Researcher: The target is the energy transducer TonB from Paracoccaceae, possibly just one domain of it: MGSASTDAMSSVIELRAHMRPDGGVERVEMLSANGPSEAGNRTAYETARRAVMRCAQNGALPADKYEQWQQIDMTFDYNAMRLR

The starting binder is a nanobody: QVQLVESGGGSVQAGGSLRLSCAASGNTDIIKVMGWFRQGPGKEREGVASINTEAGFKYYTDSVKGRFTISQDNAKNTIYLQMNSLKPEDTAMYFCAGNVGSSPPIIFPGQGNYWGRGTQVTVSS

Backbone model:
């Protein structure tokens, strides 16, 4: 039972942040989740969603280019975050 | 108090690969998002990819999705950009940028608080 290689949860979540013109986050949409377990995917999604909702405001996003950032797609790799 | 130094640029034929590195030094604990921008002969500096080091989010501009991969090594405070299937349109000066806030991905130059001097990537047909 010594190998830990398969114990690492590997959840890659694709998210879409829907941005308001003022730079706030209106809502977050899960586009996909491909982890090995449903519980792991749920945990990764909730963590990612909370993090995205906290990122609003200070981005200094250019208002005149709103069409370019009104939807921002991101990938969340839970394995990359496990060290912290 | 943060310095960013890019390396790994060079010349390659279309279809080839390059790997860029950006090493952060100084008071690096304040950097929460790092990313890559590029500025080609057509002008305007544009965002390419970014990574939120605490939350783990990665962002890619559409033209590089599937070809470029951003990654990091926390022990060295270094980010990487693996560039595969390179095209002449990828020719540009590539810049590393860092942001001190818990912000969305860095996509536009105004979001960069610290900048490197850049490394040239040239892709010939």
């Amino acid at each position: 039972m010594g190998s830990a290689s398969t114990d690492a949860m590997s959840s890659v979540i694709e998210l879409r942040a829907h941005m308001r013109p003022d730079g706030g986050v209106e809502r977050v949409e899960m586009l996909s989740a491909n982890g090995p377990s449903e519980a792991g995917n749920r945990t990764a999604y909730e963590t990612a969603r909370r993090a995205v909702m906290r990122c609003a405001q200070n981005g200094a996003l250019p208002a005149d280019k709103y069409e370019q950032w009104q939807q921002i797609d991101m990938t969340f790799d839970y394995n990359a975050m496990r060290l912290r | 108090q943060v310095q960013l130094v890019e390396s790994g640029g060079g010349s390659v034929q279309a279809g080839g690969s390059l790997r860029l590195s950006c090493a952060a030094s100084g008071n690096t604990d304040i950097i929460k998002v790092m990313g890559w921008f590029r500025q080609g002969p057509g002008k305007e500096r544009e965002g390419v990819a970014s990574i939120n080091t605490e939350a783990g989010f990665k962002y890619y501009t559409d033209s590089v999705k599937g070809r470029f991969t951003i990654s990091q090594d926390n022990a060295k405070n270094t980010i990487y950009l693996q560039m595969n299937s390179l095209k002449p349109e990828d020719t540009a000066m590539y810049f590393c940028a860092g942001n001190v806030g818990s912000s969305p991905p860095i996509i536009f130059p105004g979001q960069g608080n610290y900048w490197g001097r850049g490394t040239q990537v040239t892709v010939s047909s």

How does it sit?

Modeller: All structures and binding effects here are computed, not measured. Numbering is sequential along each chain, not by an antibody scheme.

In CDR2, the binder's F57 rests against target L15, A48, A51, V52, M74 and F76, a hydrophobic patch between helix and strands. Binder K58 pairs backbones with target T75, and Y59 touches target I72. From CDR3, P104, P105 and I107 meet target C55, M74 and I72 respectively, while F108 lies against target L61, P62, K65 and W69. Framework E44 forms a salt bridge with target K65.

Researcher: Taking that as the current lead, what do binder mutations E54→G and F108→H do?

Modeller: Predicted binding is weaker. Binder E54 only grazed target M81, and glycine has no lasting contact. The more polar histidine keeps only P62 of phenylalanine's target partners, and the binder shifts, bringing its I107 against target W69. Lost hydrophobic packing is a plausible cause, though the mutations come together.

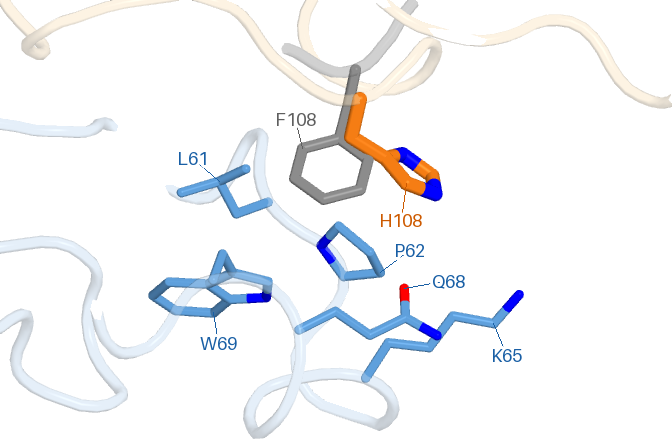
F108→H is shown near target L61, P62, K65 and W69, with the old side chain gray, the new one orange and target residues blue. The close-ups each come from a single predicted structure, whose polar contacts are dashed; a bond that most other predictions lack is treated as absent in the text.

Researcher: What about F108→D alone?

Modeller: This design is expected to be a weaker binder. Aspartate also retains only target P62. The binder moves, its Q111 reaching target L61 while its E44 and I107 lose their partners. A short, charged side chain seems ill suited to this largely nonpolar surface.

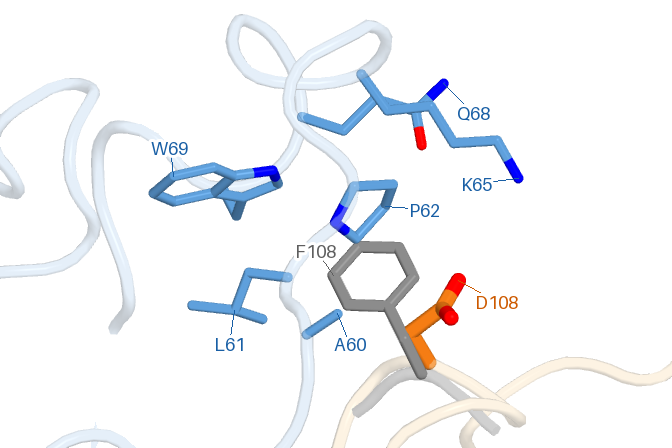
F108→D is shown with target L61, P62, K65 and W69.

Researcher: And G56→P with F57→S?

Modeller: Predicted binding is much weaker. Binder G56 lay lightly along target T75 to D77, and F57 covered the hydrophobic patch; neither replacement holds a contact, and the binder shifts. Serine is small and polar, and proline restricts the backbone, so either could be responsible.

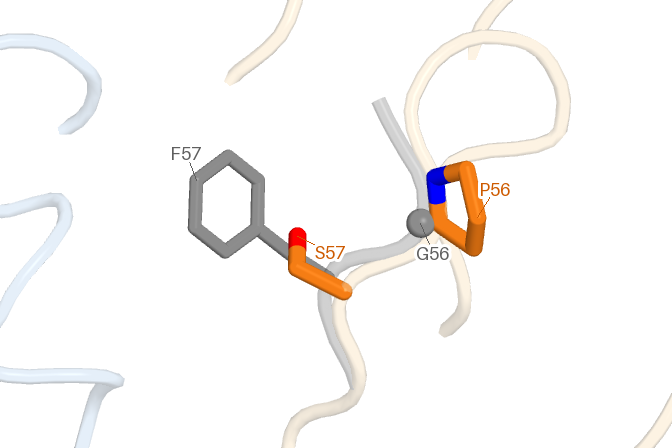
G56→P and F57→S are shown with the old binder overlaid on the new placement.

Researcher: How does F108→W with Q111→F fare?

Modeller: It is expected to be a far weaker binder. Binder F108 had its site around target W69, and Q111 brushed target A60 and L61. With both enlarged, the binder cannot be placed reliably, so crowding is only a guess.

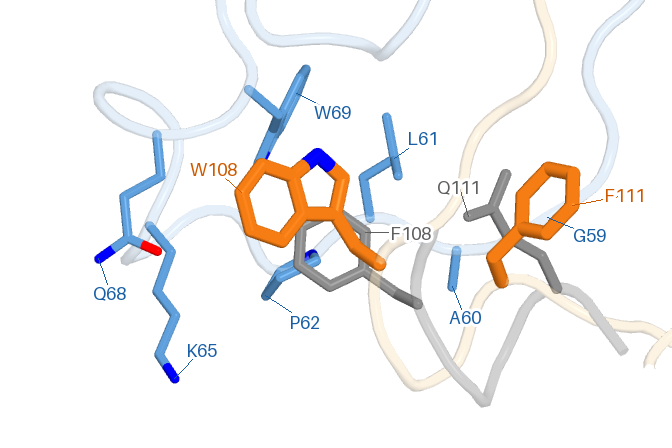
F108→W and Q111→F are shown near target A60, L61, P62 and W69.

Researcher: What happens with S102→E?

Modeller: Predicted binding is about the same. This CDR3 residue trades a glancing touch on target C55 for equally light ones on target A56 and N58. Binder E44 loses its salt bridge, which suggests that pairing matters little.

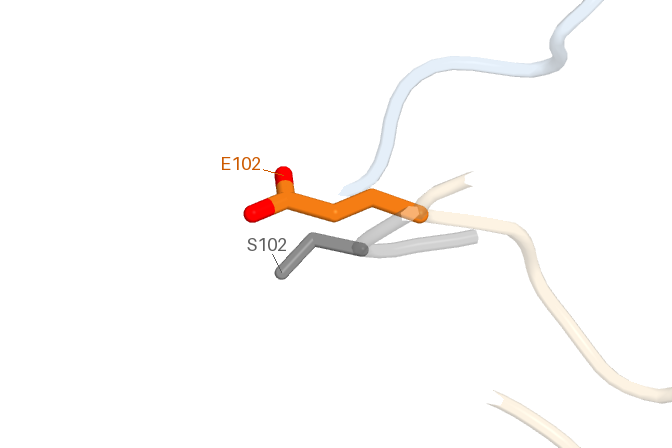
The close-up shows S102→E.

Researcher: And P104→I?

Modeller: This is expected to be a stronger binder, and it becomes the current lead. Proline touched target C55; isoleucine keeps that and adds target Q57. Binder S103 also settles against target C55, and Q111 against target L61. The branched hydrophobic side chain may cover this loop better, or removing proline may let CDR3 adjust.

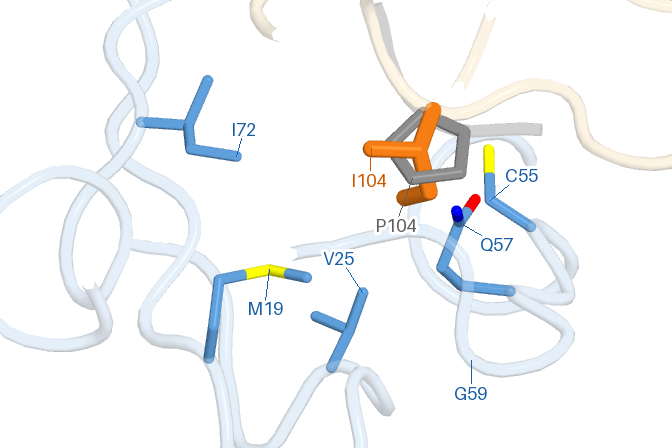
P104→I is shown with target M19, V25, C55 and Q57.

Researcher: What do S103→Y and F108→M do on that background?

Modeller: Predicted binding is weaker, so the current lead stays. Tyrosine touches target C55 as serine did, methionine keeps phenylalanine's partners, and binder V100, I104 and I107 even gain contacts. The contacts don't explain the decline.

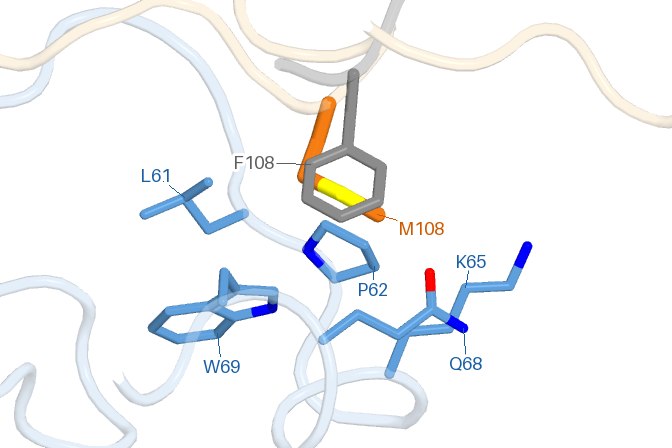
F108→M is shown with target L61, P62, K65 and W69.

Researcher: How about K58→Y with Q111→L?

Modeller: A much weaker binder is expected. Tyrosine keeps the backbone bond to target T75 and adds packing on T75 and D77. Leucine holds target L61 but gives up A60, and binder I104 leaves target Q57. These modest losses don't readily account for so large a drop.

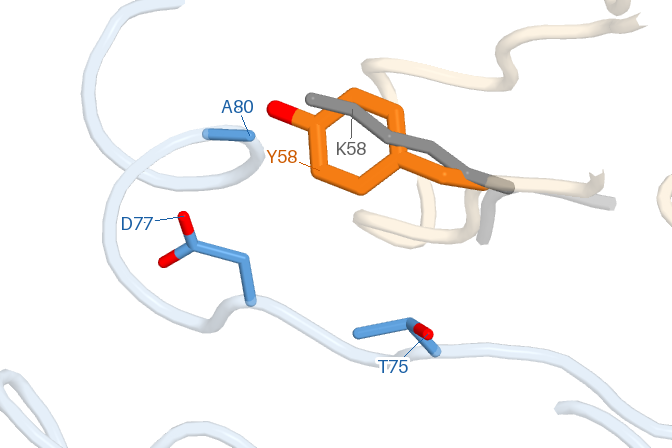
K58→Y is shown beside target T75, D77 and A80.

Researcher: And K58→Q with S103→G?

Modeller: Predicted binding is stronger, making this the current lead. Glutamine preserves the T75 backbone bond and reaches target A80, while glycine largely lets go of target C55. Binder Q72, in the framework, gains a backbone bond with A80, and S102 meets target N58, although binder F57 loses target L15 and A48, and I104 loses target Q57. Removing a charge or loosening CDR3 could each help; neither mutation is isolated.

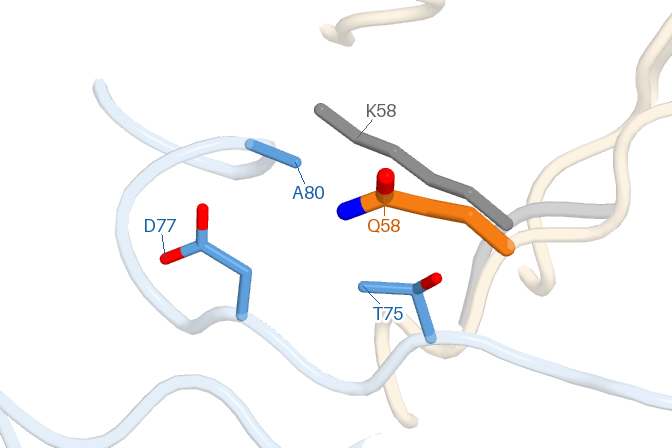
K58→Q is shown beside target T75, D77 and A80.

Researcher: What comes of E54→Y with F57→Y?

Modeller: The design is expected to be a weaker binder. Position 54 loses its faint touch on target M81. At 57, tyrosine keeps target A51, V52 and M74, exchanges C55 for A48 and F76, and hydrogen bonds to the backbone of A51 and V52. Binder Q72 loses its bond. Burying a hydroxyl in the hydrophobic patch may cost more than it returns, but the other mutation could contribute.

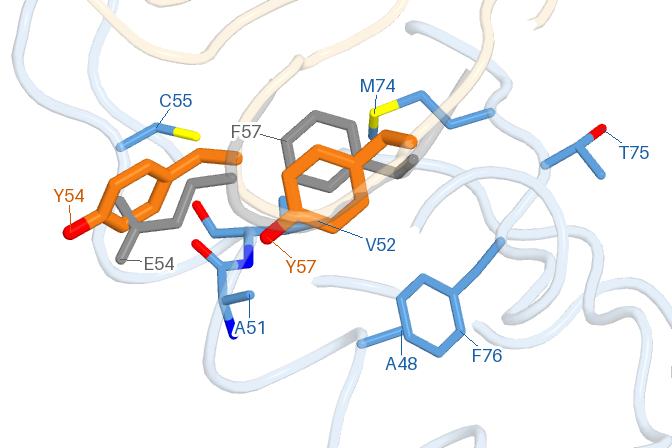
F57→Y and E54→Y are shown with target A48, A51, V52, M74 and F76.

Researcher: What about I51→A with A55→V in CDR2?

Modeller: Predicted binding is far weaker. Position 51 switches from target A80 to M81, and valine presses on target A51 and F76, which alanine only skimmed. Binder E44 regains its salt bridge and G56 bonds to target D77, but binder Q72, S102 and F108 lose target A80, N58 and K65 respectively. Reshaping CDR2 may unsettle the wider interface.

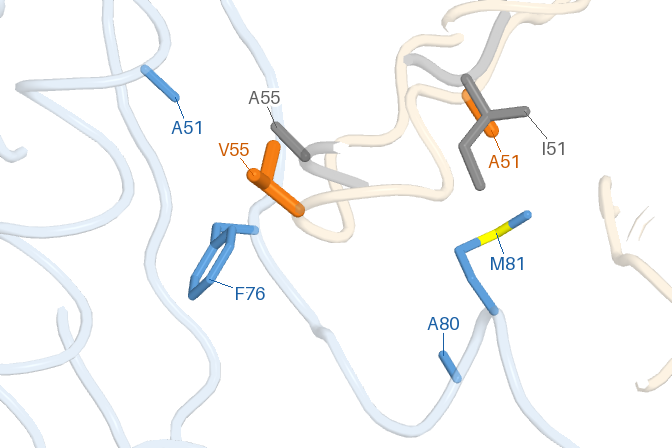
I51→A and A55→V are shown with target A51, F76, A80 and M81.

Researcher: And I51→L with N99→D?

Modeller: Predicted binding is essentially unchanged, and neither mutation is kept. Leucine drops isoleucine's contact with target A80. In CDR3, aspartate just reaches target N58, where asparagine had no stable partner. Both changes look peripheral.

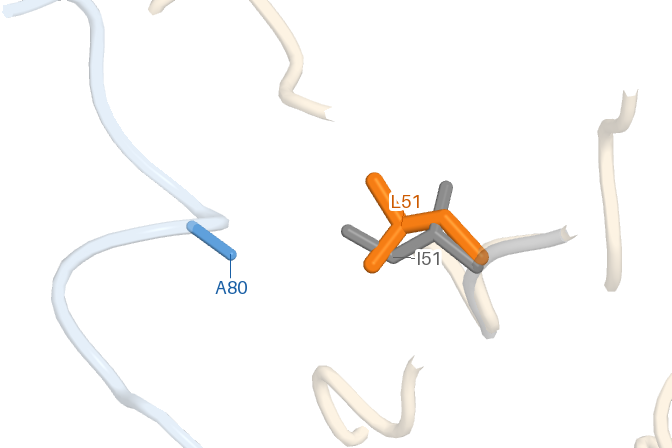
I51→L is shown beside target A80.

Researcher: How does I104→L with F108→Q do?

Modeller: It is expected to be a much weaker binder. Leucine keeps target C55 but exchanges M19 for A56. Glutamine hydrogen bonds to target Q68 but abandons L61 and W69, and the binder shifts. Losing those hydrophobic partners probably matters, though leucine may share the blame.

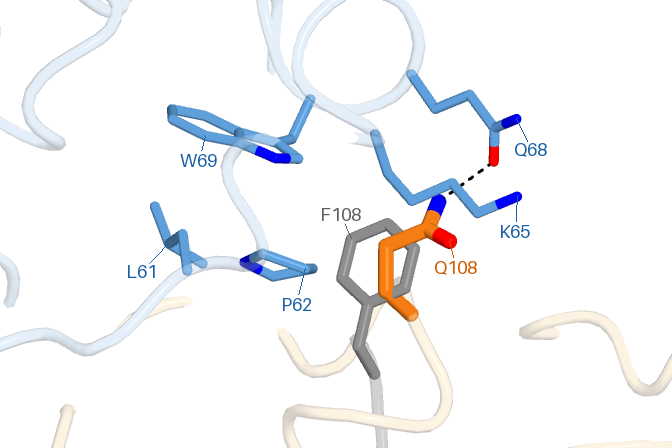
F108→Q is shown with target L61, P62, K65, Q68 and W69.

Researcher: What does S102→N do?

Modeller: Predicted binding is weaker. In the current lead, serine pairs backbones with target A56 and hydrogen bonds to target N58. Asparagine merely leans on target A56 and Q57, while binder Q72 and Q111 each lose a contact. Serine now seems to fit this loop closely, unlike earlier, when it hardly engaged and glutamate was tolerated.

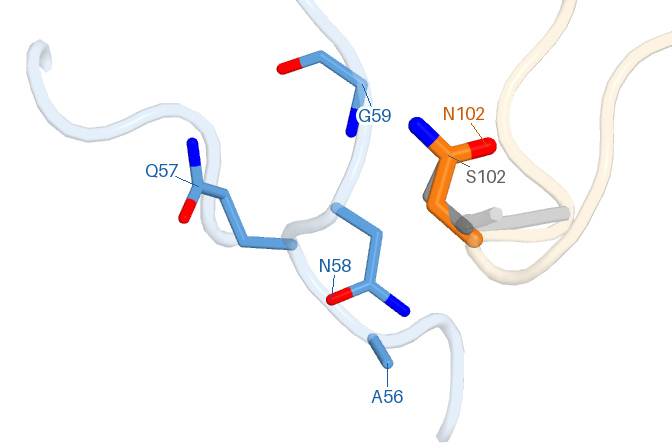
S102→N is shown with target A56, Q57 and N58.

Researcher: And F108→H by itself?

Modeller: Predicted binding is much weaker. Phenylalanine spanned target L61, P62, K65, Q68 and W69, whereas histidine touches only P62. Binder I107 picks up L61 and W69, apparently without compensating. With the mutation isolated, it appears that a smaller, polar ring is not enough here.

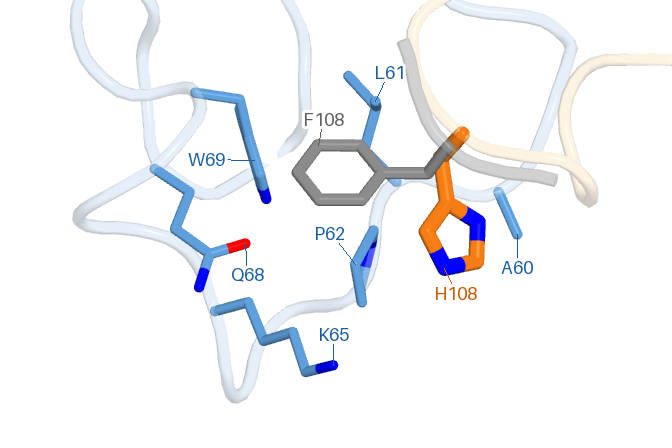
F108→H is shown with target L61, P62, K65, Q68 and W69.

Researcher: What about Q58→E?

Modeller: Predicted binding stays about level, so glutamine remains. The backbone bond to target T75 survives, while binder residues 58 and 72 both lose target A80. That suggests the A80 contacts are dispensable.

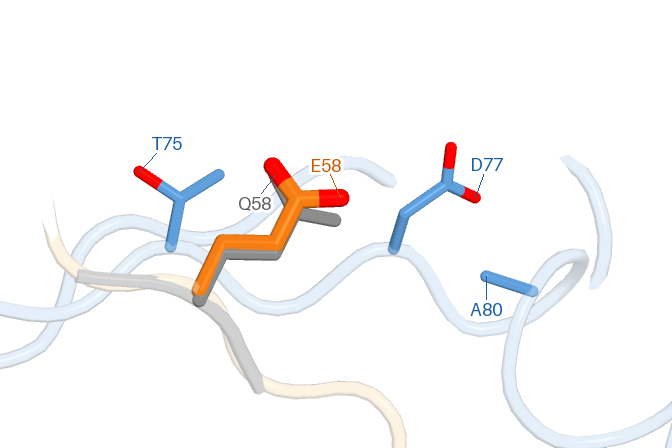
Q58→E is shown beside target T75, D77 and A80.

Researcher: And F57→P with F108→A?

Modeller: A far weaker binder is expected. Proline touches only target F76, leaving A51, V52, C55 and M74, and alanine keeps only target P62. Both hydrophobic sites lose most of their packing, which probably explains the drop, though their shares can't be separated.

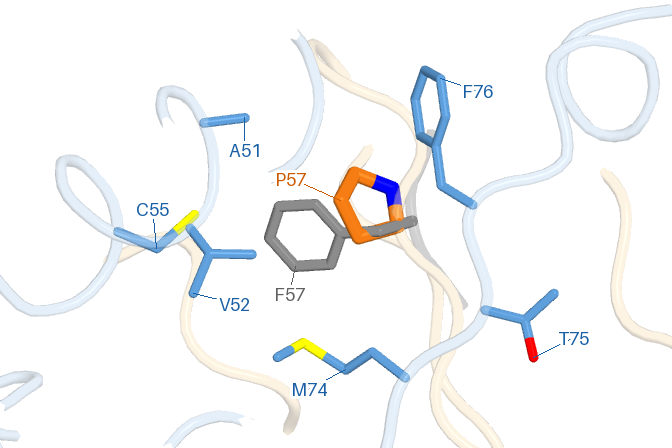
F57→P is shown with target A51, V52, M74 and F76.

Researcher: What happens with G56→A and F57→I?

Modeller: Predicted binding is stronger, and this becomes the current lead. Where glycine made only light contact, alanine rests on target F76 and Y78 and pairs backbones with D77. Isoleucine keeps target V52 and M74, trading A51 and C55 for A48 and F76. Binder Q58 also bonds to the D77 backbone. The pair may seat CDR2 more snugly along the strand, and the patch evidently needs no aromatic ring, but neither mutation earns the credit alone.

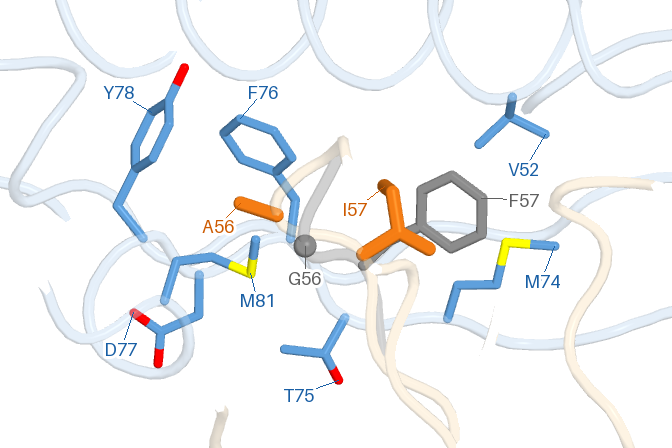
G56→A and F57→I are shown with target V52, M74, F76, D77 and Y78.

Researcher: And F108→Y?

Modeller: Predicted binding is about the same, so phenylalanine stays. Tyrosine retains target L61, P62, K65 and W69, and replaces packing on Q68 with a hydrogen bond. Preserving the ring seems to preserve the fit, with no evident benefit from the hydroxyl.

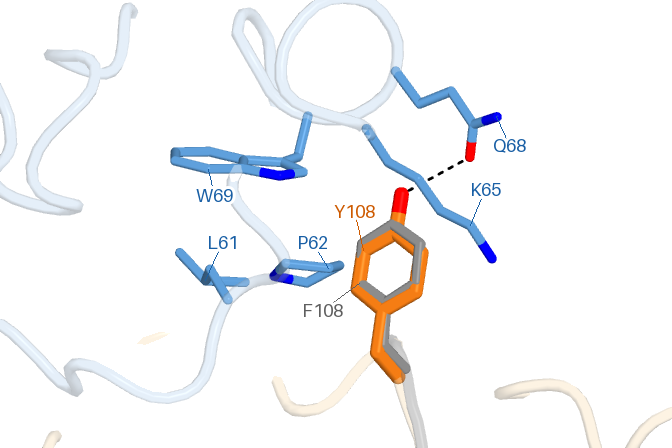
F108→Y is shown with target L61, P62, K65, Q68 and W69.

Researcher: Which design is best overall?

Modeller: The one carrying G56→A, F57→I, K58→Q, S103→G and P104→I. It is expected to be a far stronger binder than the start, and its interface is predicted with confidence.

Its sequence is: QVQLVESGGGSVQAGGSLRLSCAASGNTDIIKVMGWFRQGPGKEREGVASINTEAAIQYYTDSVKGRFTISQDNAKNTIYLQMNSLKPEDTAMYFCAGNVGSGIPIIFPGQGNYWGRGTQVTVSS

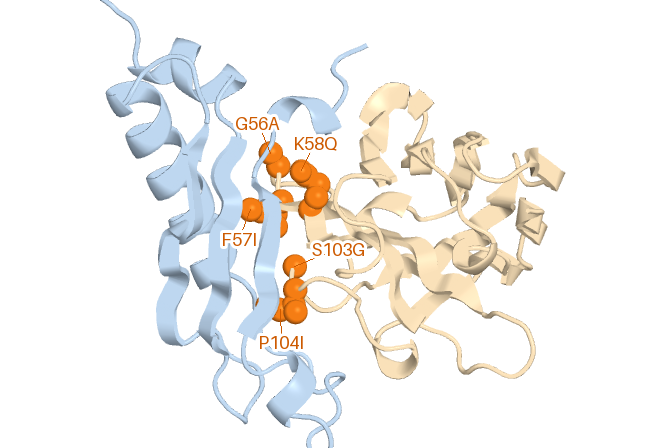
The whole final complex is shown with the target pale blue, the binder pale orange and the mutated side chains as orange spheres.

Researcher: So what does this target want from a binder?

Modeller: The predictions favor two hydrophobic anchors. Binder position 108 needs phenylalanine or tyrosine against target L61, P62, K65 and W69. Position 57 suits a sizeable nonpolar side chain against target V52, M74 and F76, with isoleucine doing best alongside alanine at 56.

Around these, they favor backbone pairing from binder 56 and 58 to target D77 and T75, with glutamine or glutamate at 58. In CDR3, they favor isoleucine at 104 against target M19 and C55, and serine at 102 bonding to the target's A56 to N58 loop. Glycine at 103 helps or is at least tolerated.

Avoid histidine or aspartate at 108 and asparagine at 102. Serine, proline or tyrosine at 57, and large hydrophobic residues at 111, appear only in paired mutations with weaker predicted binding, so they warrant caution. Extra contacts alone are a poor guide, since several designs gain them while predicted binding weakens.